Substitutions in a minibinder against a lytic transglycosylase domain-containing protein

The target was a lytic transglycosylase domain-containing protein from a Gammaproteobacteria bacterium.

Target sequence: MRFVFGALLVFSLWQSSTILFAATMLRIHGGAEDESSVSQITLAREADNRNPKVLGWLVRYDPVLADRLRTARELTKLEPFLGSAWANLFELKLASRELDGEAELALAQAVEFSPYDPIVQEQLVRAGVAGWLAMPPNMRRTLIAVAADMLNSKASHRASVRRELVRDSGWLPLVCKERTHTMCSDS

Starting binder sequence: MTREELKEAFKEIVKELKEEGKFEGDIDDWSRASEILAERVGNENASNEEIFFIMSEVITEENK

Predicted complex (target, then binder):
Amino acid sequence: MRFVFGALLVFSLWQSSTILFAATMLRIHGGAEDESSVSQITLAREADNRNPKVLGWLVRYDPVLADRLRTARELTKLEPFLGSAWANLFELKLASRELDGEAELALAQAVEFSPYDPIVQEQLVRAGVAGWLAMPPNMRRTLIAVAADMLNSKASHRASVRRELVRDSGWLPLVCKERTHTMCSDS
Amino acid sequence: MTREELKEAFKEIVKELKEEGKFEGDIDDWSRASEILAERVGNENASNEEIFFIMSEVITEENK
């Protein structure tokens, strides 16, 4: 019986150490985007392979697109109600030119779960600028709707900053073709 | 190609479409015009972002 208790204690200490290592690497290196940080955060993933913050970092900064896609799919399974996870997957599918049913689902889920999240909305409209010519008409219209919702946001004292973002990103004239808004008369 | 040259090429495409009766000014018409610009100039002469911003500018100018 002493051997069994000793083995459980060692296992528990090992698990705690791997969790702490991953959190420490993310804290130290998570602010940088260089190749050294990617290597260190990859080690954090190996130590704690289901850490959503580590996976979220790698989805954003891993230099290998195929690996970012795989990680993004994994993150949507771990956190299926996190709209930012779906927005990341959509952006990566668009960057890969893989505009299939998975891309359609990712866009729909990002909008469903984060309809008013300013970070998700900005990410989607920026991806739409870069991927405009690759998108089918239905996705283009969905992103125009996202930009229109950004204009109508009443939730934040930063509402004027978000309206300027829609104007400066080039979406305002397209929104005005589809919707009525007071900024359309000012432009 | 300069940005001004791209913009004039886009305006010519829109003008041609209007003269043919194929441009009523909805989003699908603007989207089609942007695709035509991309086909004529090629990826090496204009990025997707440049074409999007040129389209946005021309829509703005047409509304004035």

All structures and binding outcomes here were predicted by computation, and none was measured in an assay.

1. The starting design served as the first reference, the best design so far. The binder substitutions were D to N at position 28 and E to I at position 35, both in helix 2, where the acids formed salt bridges with target R141 and R140, respectively. The pair seemed to do nothing to predicted binding and was dropped. N28 lay against target P137 and hydrogen-bonded to R140, while I35 only grazed L133. New contacts may have offset the lost bridges.

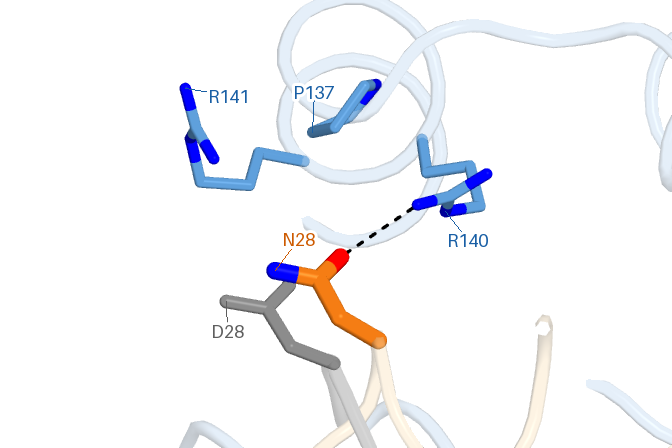
D to N at position 28, with the old side chain gray, the new one orange, and target P137, R140 and R141 blue. The close-ups each come from a single predicted structure, whose polar contacts are dashed; only those that persist from model to model count as bonds in the text.

2. M to R at position 55 replaced a helix 3 residue resting on target W132 and L174. With this substitution, binding would probably be severely compromised. No reliable pose emerged, plausibly because a charge was costly to bury against these hydrophobic residues.

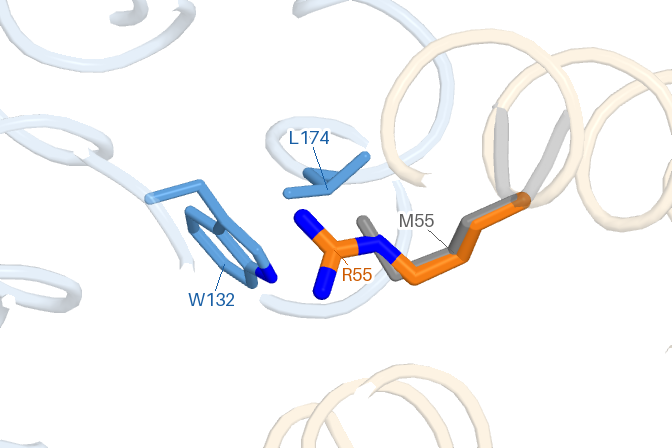
M to R at position 55, overlaid on the reference pose beside target W132 and L174.

3. E to M at position 35 came with S to W at position 56. E35 paired with target R140, while S56, in helix 3, hydrogen-bonded to the backbone of target G170. The predicted verdict was strongly destabilizing for binding. The binder could not be placed with confidence. Tryptophan may have been too bulky so near the target backbone, though neither substitution was tried alone.

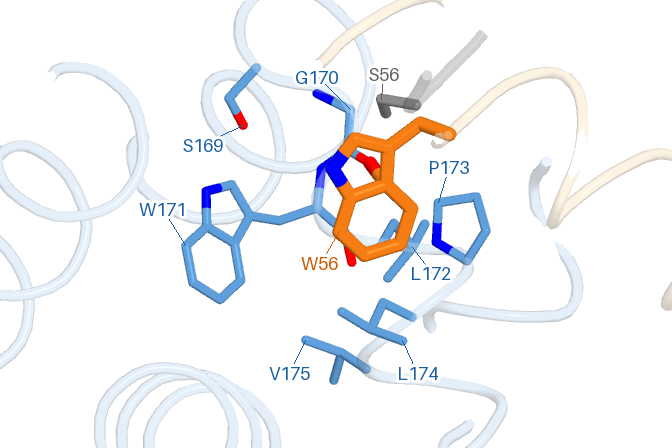
S to W at position 56, with target S169 through V175.

4. I to K at position 27 accompanied K to R at position 64. I27, in helix 2, contacted target I144, L174, K177 and E178, whereas the terminal K64 only brushed S187. The changes appeared to make little difference to predicted binding and were not kept. K27 formed a salt bridge with target E178, perhaps compensating for lost packing on L174, and R64 stayed peripheral.

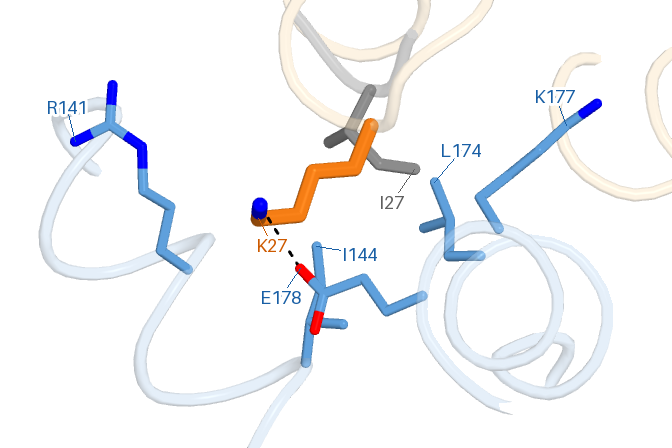
I to K at position 27, with target R141, I144, L174, K177 and E178.

5. E to Q at position 35 exchanged the acid paired with target R140 for an amide. Binding would probably be improved, and this variant became the reference. Q35 lay against target L133 and hydrogen-bonded to its backbone, possibly because an amide can donate a hydrogen bond where a carboxylate cannot. Binder D28 picked up the bridge to target R140, and the backbone of binder G25 bonded to target K177.

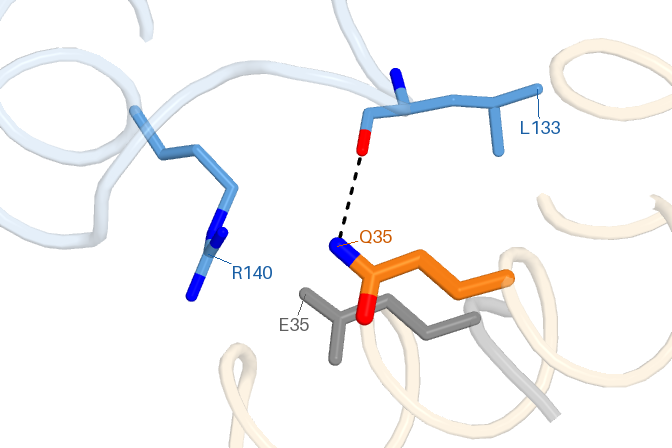
E to Q at position 35, with target L133 and R140.

6. F to L at position 53 altered a helix 3 residue lying on target S169 and G170. The computed verdict was neutral for binding, so the reference stood. L53 only skimmed target D168, S169 and G170, suggesting that the ring had contributed little.

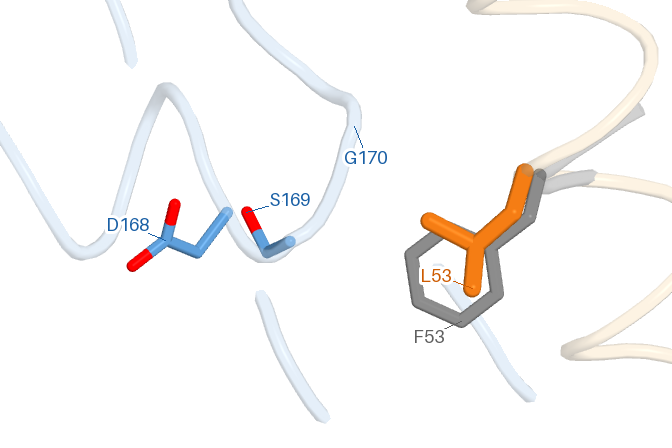
F to L at position 53, with target D168, S169 and G170.

7. G to V at position 25 was paired with I to V at position 51. The loop residue G25 bonded through its backbone to target K177, and I51, in helix 3, leaned on target L133. The pair seemed to hurt predicted binding badly. V25 held no lasting contact and V51 scarcely reached L133, so either loss could have been responsible.

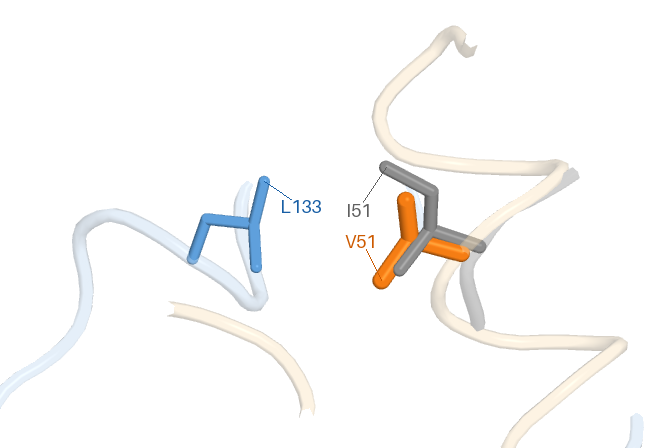
I to V at position 51, with target L133.

8. N to Y at position 43 came with F to L at position 52. N43, in a loop, had no stable target contact, while F52, in helix 3, touched target V129, W132, G170, W171 and L174. Together they would probably improve binding, and both entered the reference. Y43 reached target L133, and L52 retained W132 and W171. Extra cover for L133, an easier fit at position 52, or both may have helped. Binder W30 also gained target L174, and binder Q35 now bonded to target R140.

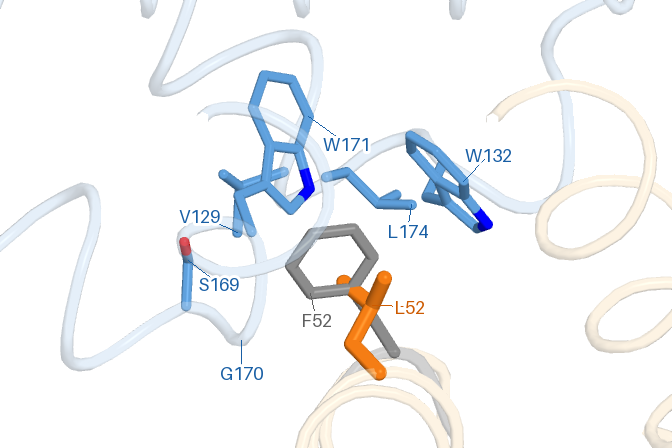
F to L at position 52, with target V129, W132, S169, G170, W171 and L174.

9. D to P at position 28 and Q to H at position 35 replaced the partners of target R141 and R140, respectively. The prediction was a large destabilization of binding, with no dependable pose. Proline could not form the salt bridge and may have distorted helix 2, but histidine's share remained unknown.

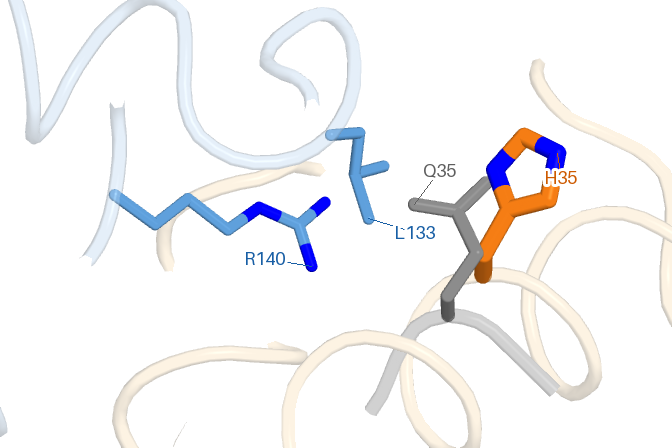
Q to H at position 35, with target L133 and R140.

10. S to D at position 31 accompanied L to S at position 52. S31, in helix 2, hydrogen-bonded to target R140, and L52 sat against target W132 and W171. The changes appeared to damage predicted binding severely, leaving the pose uncertain. A small polar serine probably covered the tryptophans poorly, although the aspartate may also have contributed.

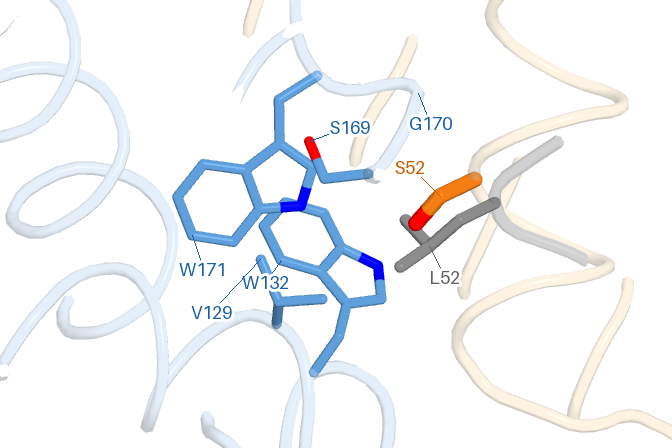
L to S at position 52, with target V129, W132, S169, G170 and W171.

11. S to M at position 31 was combined with I to V at position 59. S31 bonded to target R140, while I59, in helix 3, rested on target P173 and L174. Binding would probably be greatly weakened, and no convincing complex was modelled. Crowding at position 31 or thinner packing at position 59 might have been the cause.

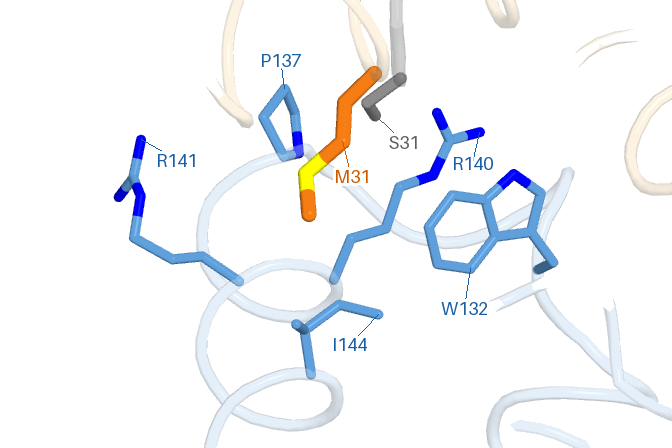
S to M at position 31, with target W132, P137, R140, R141 and I144.

12. G to Y at position 25 came with N to Q at position 63. The G25 backbone bonded to target K177, which N63, in helix 3, merely brushed. The computed verdict was strongly destabilizing for binding. Both new residues only grazed K177, and binder I27 and W30 lost contact with it. The loop may have needed glycine's backbone freedom, though that substitution was not isolated.

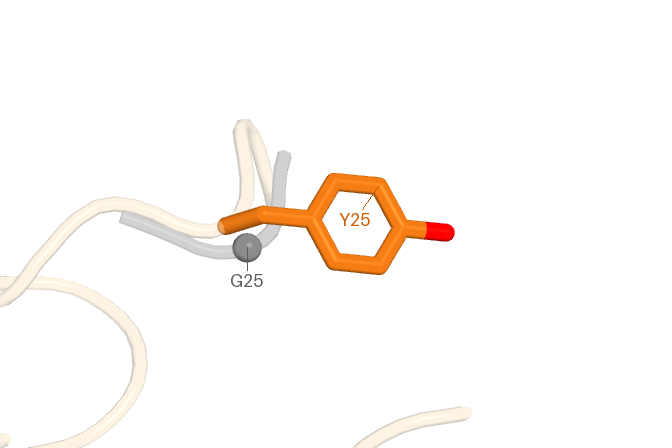
G to Y at position 25, with no target residue near enough to be drawn.

13. W to F at position 30 changed a helix 2 residue spanning target L174 and K177. This seemed to hurt predicted binding greatly. F30 kept K177 but no longer reached L174, suggesting that the larger indole supplied important hydrophobic cover.

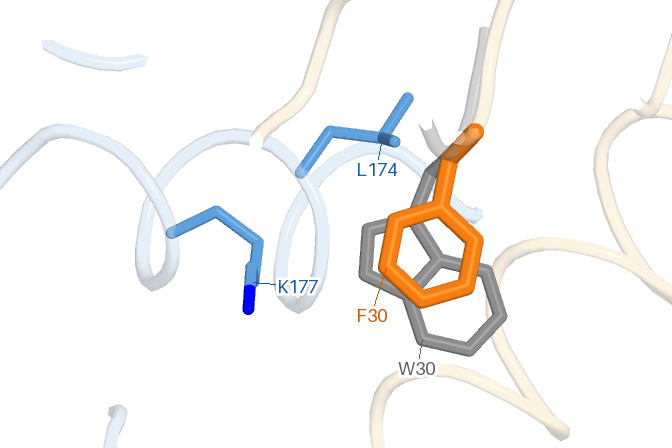
W to F at position 30, with target L174 and K177.

14. G to A at position 25 and S to R at position 31 replaced residues hydrogen-bonded to target K177 and R140, respectively. With both, binding would probably be badly compromised. No trustworthy pose was found. Arginine may have crowded and repelled target R140, while alanine may have restricted the loop.

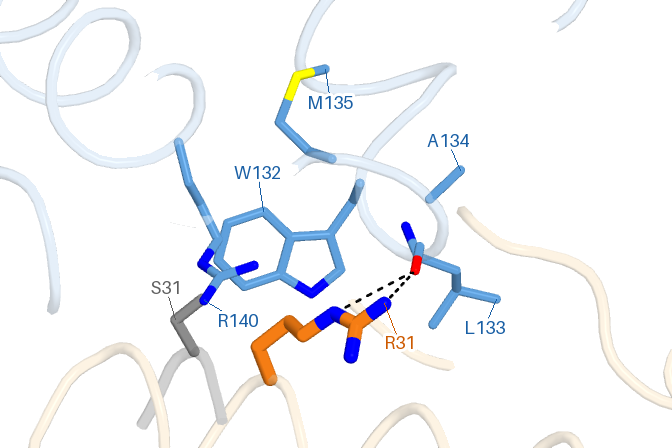
S to R at position 31, with target W132, L133, A134, M135 and R140.

15. I to L at position 27 accompanied L to F at position 52. I27 contacted target K177 and E178, and L52 contacted target W132 and W171. The pair was predicted to be strongly destabilizing for binding. L27 shifted to target I144 and L174, and F52 regained its earlier broad contacts. However, binder W30 lost target L174, and binder Q35 and the S31 backbone lost their bonds to target R140. The added packing may have displaced more useful interactions.

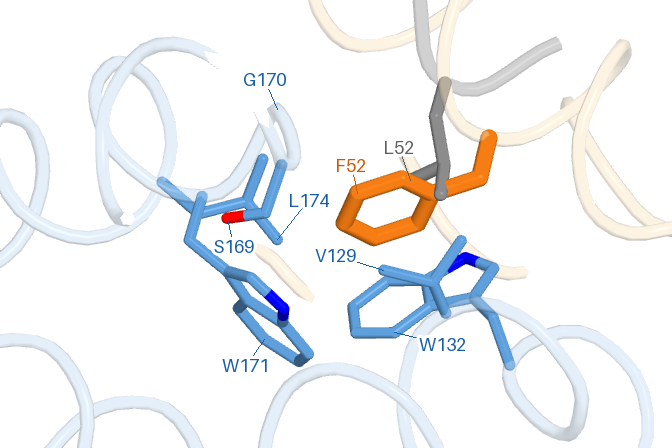
L to F at position 52, with target V129, W132, S169, G170, W171 and L174.

16. F to L at position 53 was paired with T to I at position 60, both in helix 3. F53 by then had no persistent target contact, and T60 lightly touched target P173 and S187. The changes seemed to help predicted binding, and both joined the reference. I60 settled against the nonpolar ring of P173, while L53 remained marginal. Since L53 alone had been neutral in trial 6, albeit in an earlier background, I60 was the likelier cause.

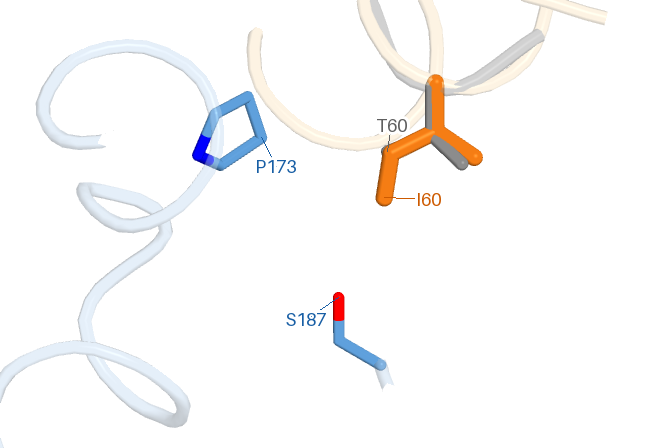
T to I at position 60, with target P173 and S187.

17. N to H at position 48 came with I to T at position 51. Both old helix 3 residues lay on target L133, and N48 also bonded to the backbones of target V129 and L133. Binding would probably be much poorer. H48 lost the V129 bond but bonded to target R97 and the W132 and L133 backbones, and T51 still touched L133. These contacts did not readily explain the drop, although binder W30 again lost target L174.

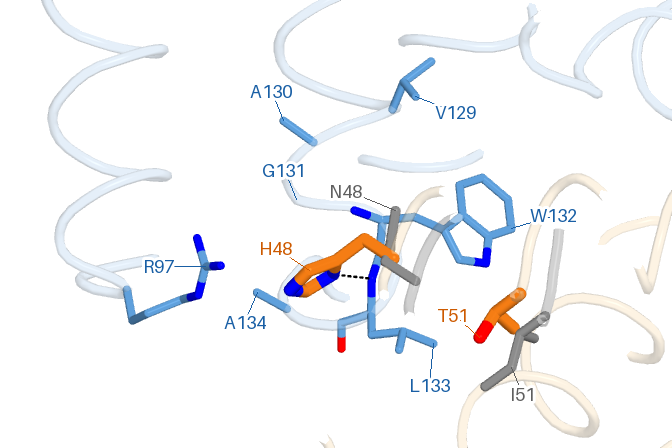
N to H at position 48 and I to T at position 51, with target R97 and V129 through A134.

The best design came from trial 16 and had a confidently modelled interface, with predicted binding far better than the start. It carried E to Q at position 35, N to Y at position 43, F to L at positions 52 and 53, and T to I at position 60.

Final binder sequence: MTREELKEAFKEIVKELKEEGKFEGDIDDWSRASQILAERVGYENASNEEILLIMSEVIIEENK

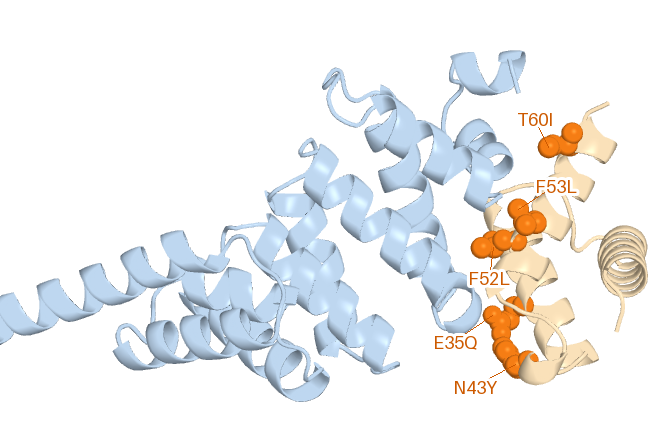
The final complex, with the target pale blue, the binder pale orange, and side chains differing from the start as orange spheres.

The predictions favored hydrophobic cover in two neighboring areas. Binder A38, Y43, I51 and L52 covered the patch of target W132, L133 and W171, while binder W30, M55, I59 and I60 covered the patch of target P173 and L174. Around these, they favored an acid at binder position 28 facing target R141, a small serine at 31 and a neutral amide at 35 facing target R140, asparagine at 48 bonding to the target backbone, and glycine at 25 beside target K177. Position 53 seemed to matter little.

The clearest things to avoid were arginine at binder position 55 and a smaller ring at 30. Paired substitutions argued less directly against replacing G25, bulk or charge at 31, proline at 28, bulk at 56, and small or polar side chains at 51 and 52.